Minibinder design against a Chondromyces STAS/SEC14 domain-containing protein

This site asks a binder to cover nonpolar surface while accommodating the charges around it. On the target, a STAS/SEC14 domain-containing protein from Chondromyces, prolines, valines and a leucine lie across loops and helices, close to arginine, lysine and glutamate side chains.

Target sequence, possibly one domain of the protein: MFLIKVDRIRALVLCTLWGRIELDEMRRFDTEFGDALTCLQGRNIRINADFRGLKPVAPQIAEILRRRQEHALDCGATKIAEVADSEVLSLQLTRIARESGADRITRRFPTDLAARVWLLDDQA

Starting binder: QIDFLKLLRANNYAAEYAFDLFFYYVEELLDEAEASGDEEDAERYRKQERFLIDFLKELERREQEQQ

In silico complex, binder last:
Amino acid sequence: MFLIKVDRIRALVLCTLWGRIELDEMRRFDTEFGDALTCLQGRNIRINADFRGLKPVAPQIAEILRRRQEHALDCGATKIAEVADSEVLSLQLTRIARESGADRITRRFPTDLAARVWLLDDQA
Amino acid sequence: QIDFLKLLRANNYAAEYAFDLFFYYVEELLDEAEASGDEEDAERYRKQERFLIDFLKELERREQEQQ
């Protein structure tokens, strides 16, 4: 399952993915997330991705995440906060971020509060 | 004596694909074993997952030491 919210005032994209996400649903996420990035292109985009309760992703799902991280960088994203509660998913996310180059702007947090504090800190 | 670690690293993309599939399916098998009360299978899947997690973390640690 997924949910995407866009805060146009702050140029903030908030997404949540959970459960065993299948390729058909991930392709819908891919389209909606891509549209959100394009809508905010050129701004100081910040992304909060909440992955709590997300099961390990299949390779095709991982590839979609990798490509959208590259797209976020191209659109001007400056911070990506990831919230994660799975050791396995954290390993997958670390690899994906390295492959996309987004690792330089990504931090992972155990709670939504810690992620939001970091994400909205204009000096860090 | 085959150096399994060298074979995995020589095929890095194929290994990453296999690790993603392993975790994807082993967590499904674990969920099924727990739901059916099959504690012997559940414990086996937990140990297999823990072993691969620790293995991948050790590989990452050794790469950082070589750089």

Nothing here is measured in a lab: every structure and every effect is a computed prediction.

The binder's first helix lies against the target's K55 to P59 stretch and reaches target R20, V88, Q92 and R95. Its second helix faces target E87, V88, L91 and R98. Each step makes replacements in the template, meaning the best binder so far, beginning with the starting sequence.

1. With L21M and Y24K, predicted affinity is far lower than the template's. In the first helix, L21 rests on target P59, while Y24 lies against target R20, V57 and A58, with a backbone hydrogen bond to R20 and another hydrogen bond to target E22. The variant cannot be placed reliably. A lysine near the target's arginine is a plausible liability, but the methionine may contribute too.

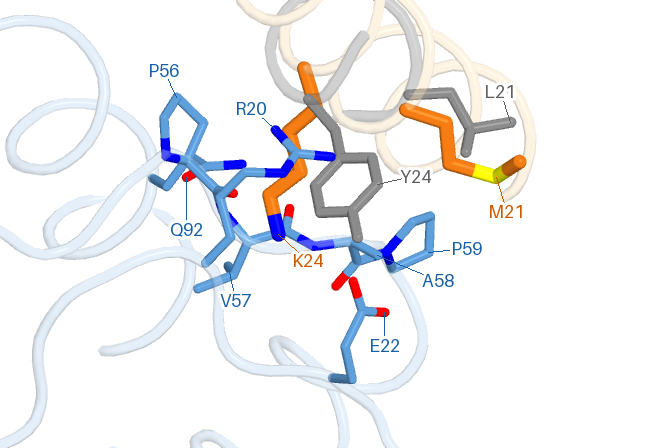
Y24K and L21M laid onto the template's pose near target R20, E22 and P56 to P59, with old side chains gray, new ones orange and target residues blue. Here and below, any dashes link polar atoms that lie close in one sampled model; the discussion ignores those that don't recur across predictions.

2. Modeling suggests that F23L and Y24L cost the binder affinity. F23 spans target P56 and V88, linking the loop and helical parts of the site. With both aromatic rings gone, no dependable binding mode emerges. Leucine keeps the nonpolar character, so shape, reach or the tyrosine's hydrogen bonding may be what is missing.

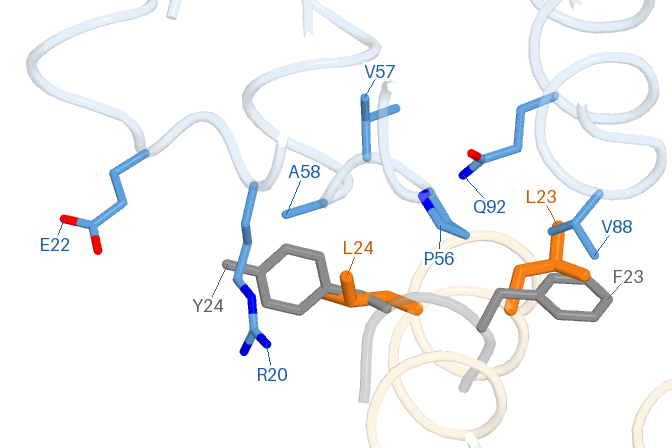
F23L and Y24L beside target R20, P56, V57, A58 and V88.

3. For F23A, the computed effect on binding is unfavorable. Alanine removes the ring that touches target P56 and V88, and the binder's placement becomes uncertain. This single replacement shows that F23 matters in its own right, probably because a methyl group cannot fill the space between those residues.

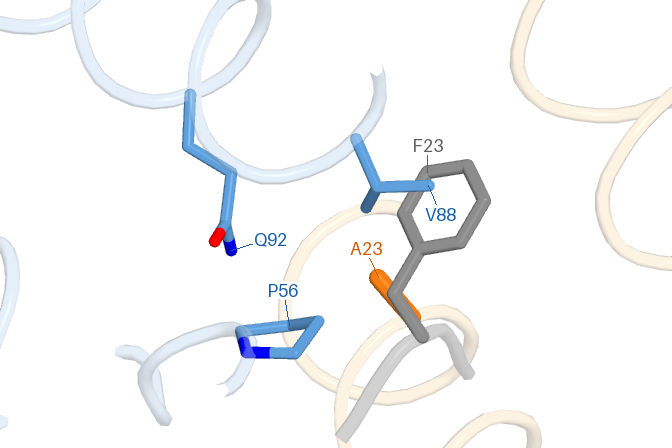
F23A with target P56, V88 and Q92.

4. With R50Y and I53A, predicted binding weakens. In the second helix, R50 forms a salt bridge with target E87, and I53 sits against target E87, V88 and L91. The pair removes both a complementary charge and nonpolar bulk, leaving no trustworthy pose. Either loss could be responsible.

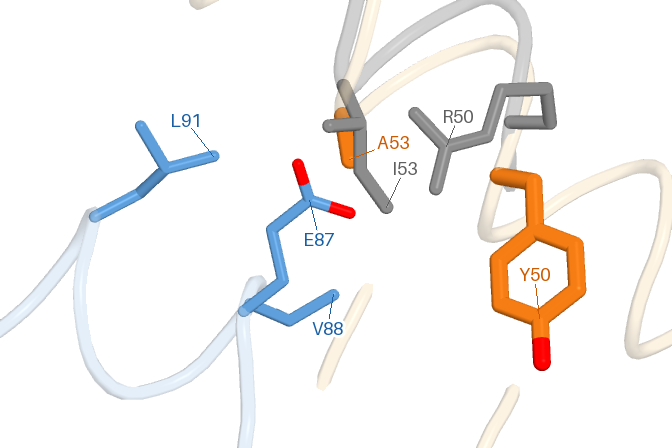
R50Y and I53A facing target E87, V88 and L91.

5. I53H moves predicted binding in no clear direction. Histidine keeps isoleucine's contacts with target E87 and V88 but not L91, which binder L56 now touches. Binder K57 also loses its packing and salt bridge with E87. The interface seems able to adjust around a fairly large side chain here, and the template keeps I53.

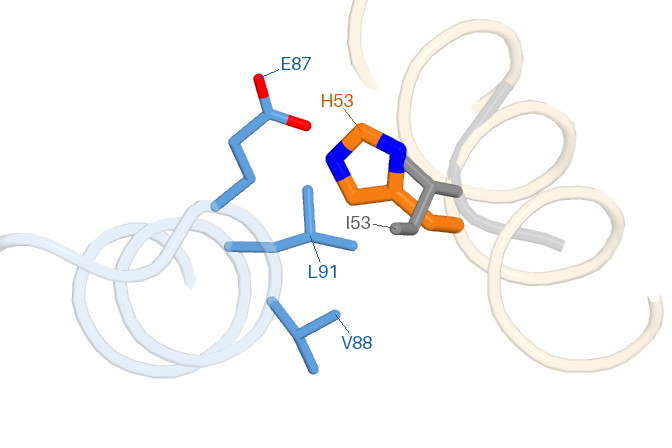
I53H beside target E87, V88 and L91.

6. The Y24V variant's predicted affinity is higher, and it becomes the template. Valine gives up tyrosine's interactions with target R20 and E22, keeps target V57 and A58, and adds target P56. A compact, branched hydrocarbon may fit this loop closely enough to outweigh the lost hydrogen bonds, which must compete with water in any case.

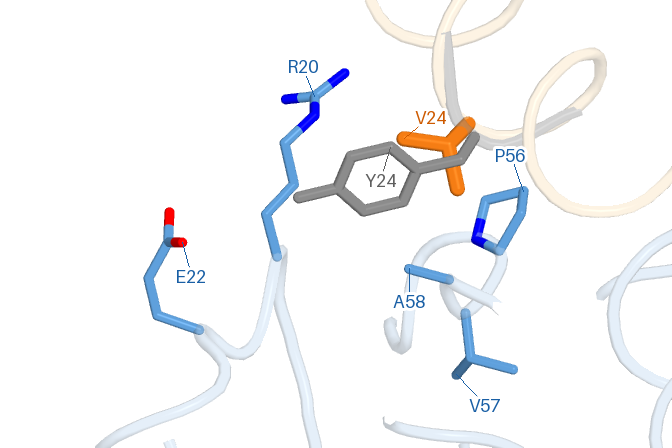
Y24V with target R20, E22, P56, V57 and A58.

7. Modeling suggests a large loss of affinity upon E27M and E60Y. In the template, E27 touches target P56 and makes a backbone hydrogen bond with target R20, while E60, in the second helix, pairs with target R98. The variant has no convincing placement. Both replacements remove an acid near an arginine, but the effects of charge and shape cannot be separated.

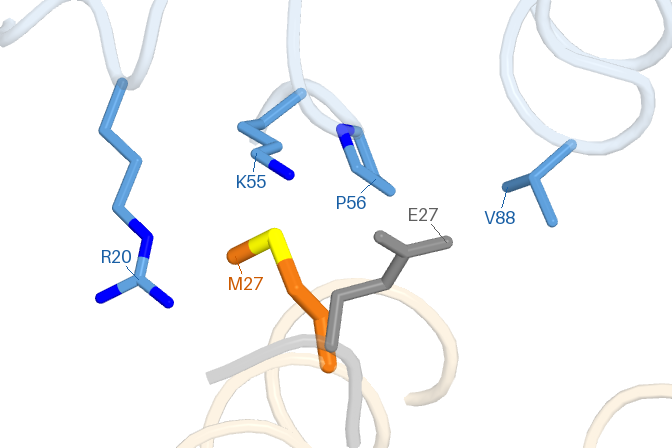
E27M near target R20, K55, P56 and V88.

8. The prediction for E27L with E49R is strongly unfavorable. E27 again loses its carboxylate, and E49, which lies against target V88 from the second helix, becomes positive. No reliable complex is found. Making the binder less acidic may suit the region around target R20 and K55 poorly, though neither replacement can be blamed alone.

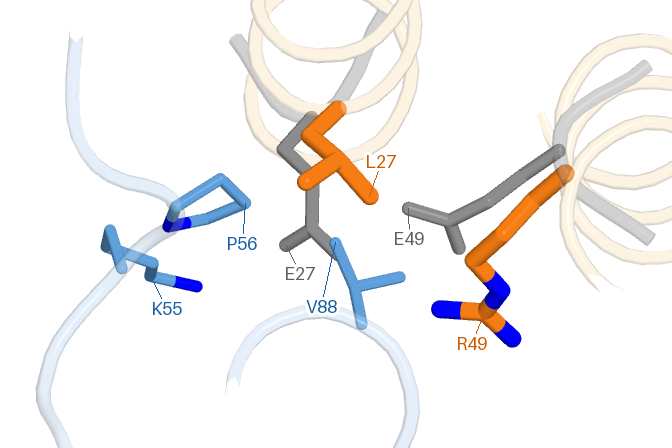
E27L and E49R laid onto the template's pose near target K55, P56 and V88.

9. With F23L and E60W, modeled binding weakens sharply. L23 touches target V88 and Q92 but no longer reaches target P56. W60 exchanges the salt bridge with target R98 for contact with target T94, and binder K57 stops packing against target E87. Losing the link between P56 and V88 is consistent with step 3, although tryptophan may carry its own cost.

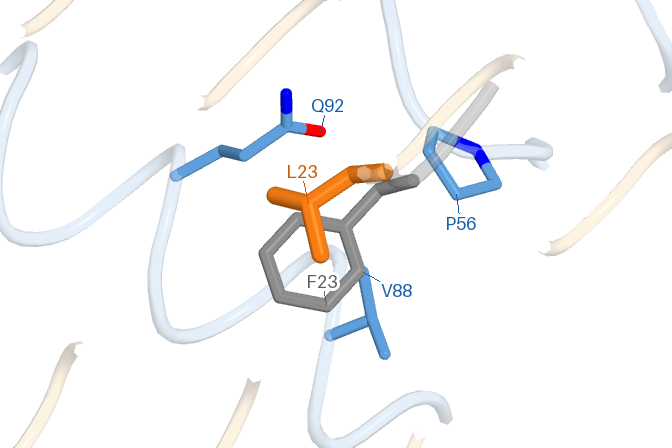
F23L among target P56, V88 and Q92.

10. L30I and S36A move predicted binding upward, and both enter the template. Neither first-helix position has a lasting contact with the target before or after, so the contacts do not explain the gain. Alanine favors helices more than serine does, which makes an effect on the binder's own fold one possibility.

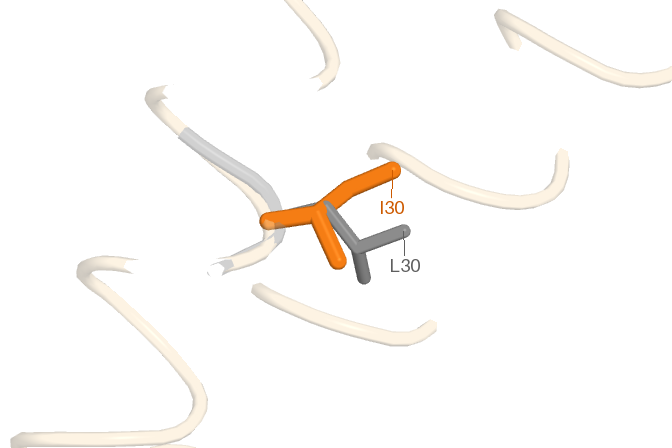
L30I, with no target residue close enough to draw.

11. Affinity is expected to be much lower with F23Q and E49D. Glutamine puts a polar amide where the ring covers target P56 and V88, while aspartate shortens another side chain that touches V88. The binder's position is no longer well defined. Poorer coverage of this nonpolar patch is a likely cause, since net charge is unchanged.

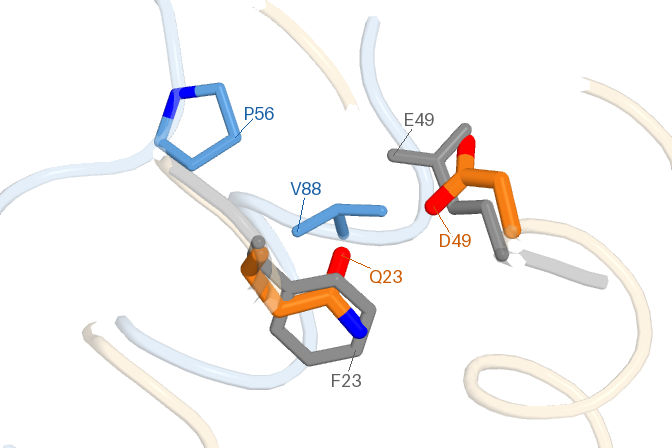
F23Q and E49D beside target P56 and V88.

12. Modeling suggests that the binder loses affinity upon L21A and E27D. A21 only grazes target P59, which leucine covers. D27 stays against target P56 and forms a salt bridge with target R20 in place of the backbone hydrogen bond. With position 27 still engaged, thinner packing at 21 looks the likelier cause.

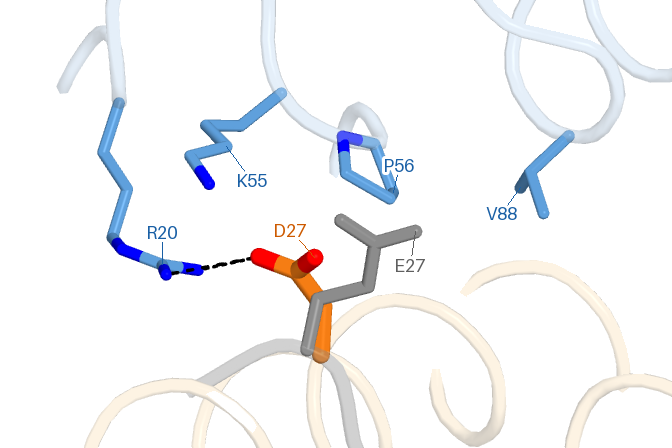
E27D with target R20, K55, P56 and V88.

13. For F23H with R50A, the computed verdict is strongly unfavorable. Histidine still meets target P56 and V88, whereas A50 loses the salt bridge with target E87 and makes no steady contact. The missing charge pair may account for the drop, but a smaller, more polar ring may also gain less from touching the same nonpolar partners.

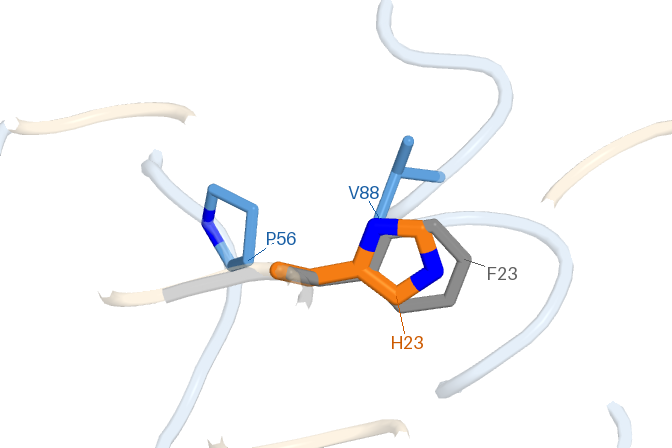
F23H against target P56 and V88.

14. With R50K and K57E, predicted binding weakens. K50 preserves the salt bridge to target E87. K57, farther along the second helix, both packs and pairs with that same glutamate, and replacing it with E57 brings two negative charges together. Repulsion is the simplest reading, though the pair does not establish that R50K is harmless.

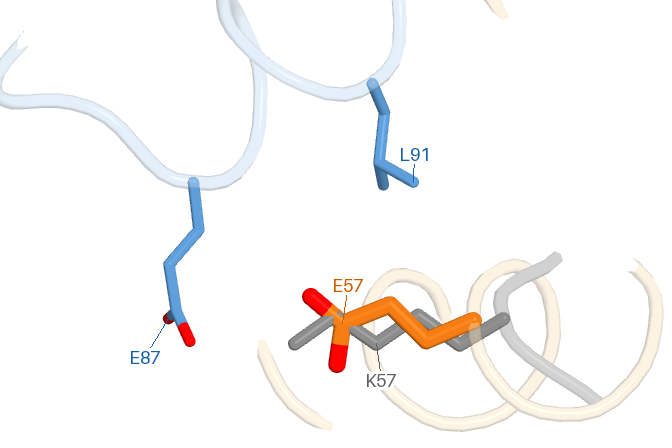
K57E near target E87 and L91.

15. D31S and K57D send predicted binding steeply downward. In the template's first helix, D31 forms salt bridges with target R20 and K55, whereas serine scarcely reaches K55. D57 again sets an acid beside target E87. Charge pairing is disrupted on both helices, which may explain the size of the loss.

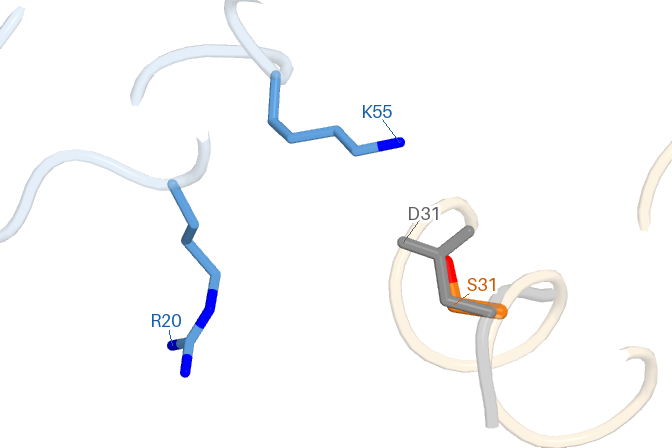
D31S beside target R20 and K55.

16. Predicted affinity is far higher with E16H and M60 in place of E60 (E60M), and both join the template. In the first helix, H16 keeps contact with target R95, giving up a salt bridge to it but removing a like charge near target E99. M60 trades the salt bridge with target R98 for packing across target L91, T94 and R95. Binder L56 and K57 now also touch L91, and binder Q64 hydrogen bonds to R98. Flexible, nonpolar methionine plausibly settles the second helix against the target, but relief of repulsion at 16 may share the credit.

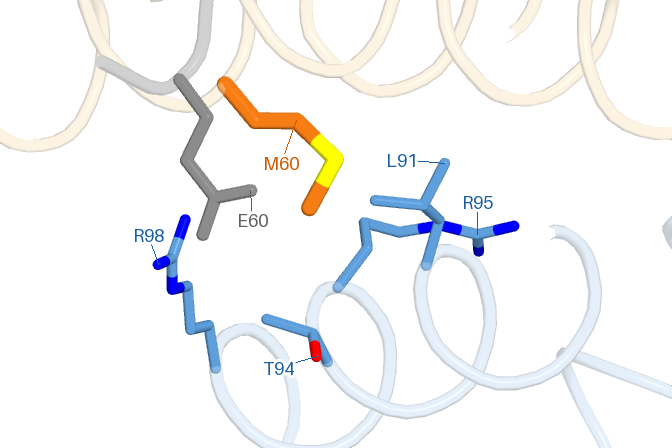
E60M with target L91, T94, R95 and R98.

17. Modeling suggests a large loss of affinity upon E27Q and M60Q. Q27 retains contact with target P56, but Q60 only brushes target L91 and T94 and no longer lies against target R95. Binder Q64 loses its hydrogen bond to target R98, although binder I53 gains contact with L91. Glutamine is close to methionine in length, so its polarity is a reasonable suspect.

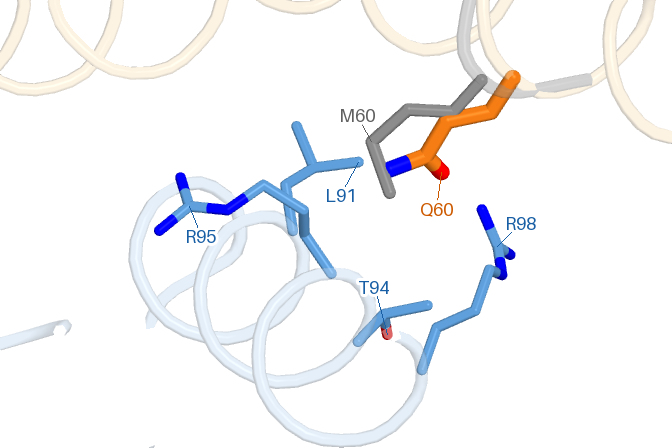
M60Q facing target L91, T94, R95 and R98.

18. For E27Q with L56V, the prediction is roughly neutral, and the template stands. Q27 touches target K55 as well as P56. The shorter V56 leaves target L91, as does binder M60, while binder I53 picks up L91 and M60 gains a backbone hydrogen bond with target R98. These shifts may offset one another. Because E27Q is tolerated here, M60Q is the likelier cause of the loss in step 17, and a charge at 27 appears dispensable.

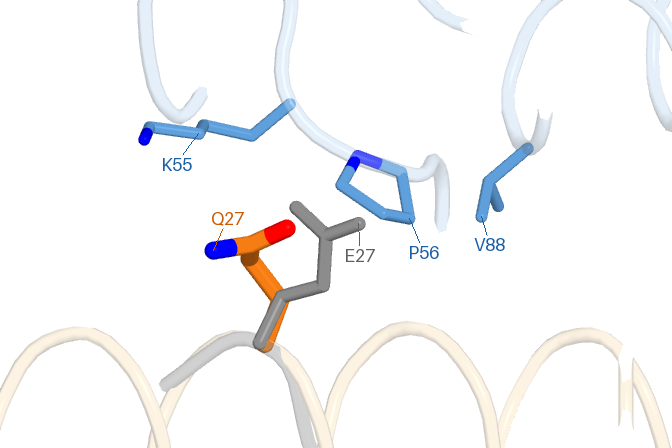
E27Q beside target K55, P56 and V88.

The best design carries Y24V, L30I, S36A, E16H and E60M. Its interface is modeled with confidence, and it is predicted to bind far better than the starting binder.

Final sequence: QIDFLKLLRANNYAAHYAFDLFFVYVEELIDEAEAAGDEEDAERYRKQERFLIDFLKELMRREQEQQ

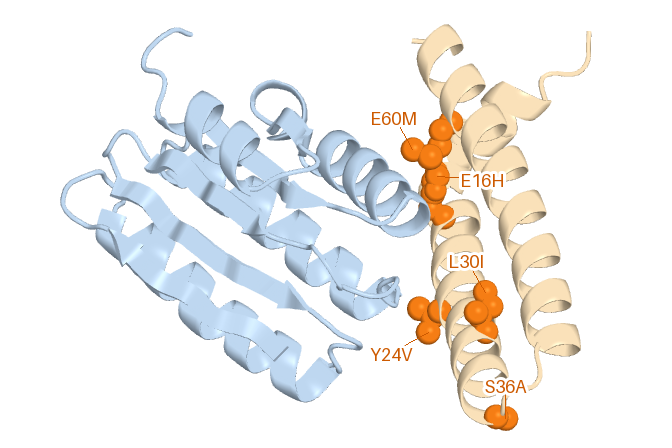
The final complex, with the target pale blue, the binder pale orange and side chains that differ from the start as orange spheres.

The predictions favor a binder with a well-fitted nonpolar center and complementary charges around it. On the first helix, that means phenylalanine at 23 across target P56 and V88, and compact valine at 24 against target P56 to A58. Single replacements support both choices. Evidence from paired replacements, which is less certain, favors leucine at 21 on target P59, glutamate or glutamine at 27, and an acid at 31 for target R20 and K55. Histidine at 16 and the noncontacting I30 and A36 belong to favorable pairs. Binder D20 meets target P59, Q92 and R95, but is never varied.

On the second helix, the predictions favor positive residues at 50 and 57 for target E87, glutamate at 49 and a sizable side chain at 53 against target V88, and flexible, nonpolar methionine at 60 across target L91, T94 and R95. Coverage of L91 appears able to shift among neighboring binder residues. The changes to avoid are shrinking F23 or making it polar, placing an acid at 57, and stripping the charge from 31 or 50. Hydrophobic residues at 27, and aromatics or glutamine at 60, also warrant caution, since each appears only in pairs predicted to bind much more weakly.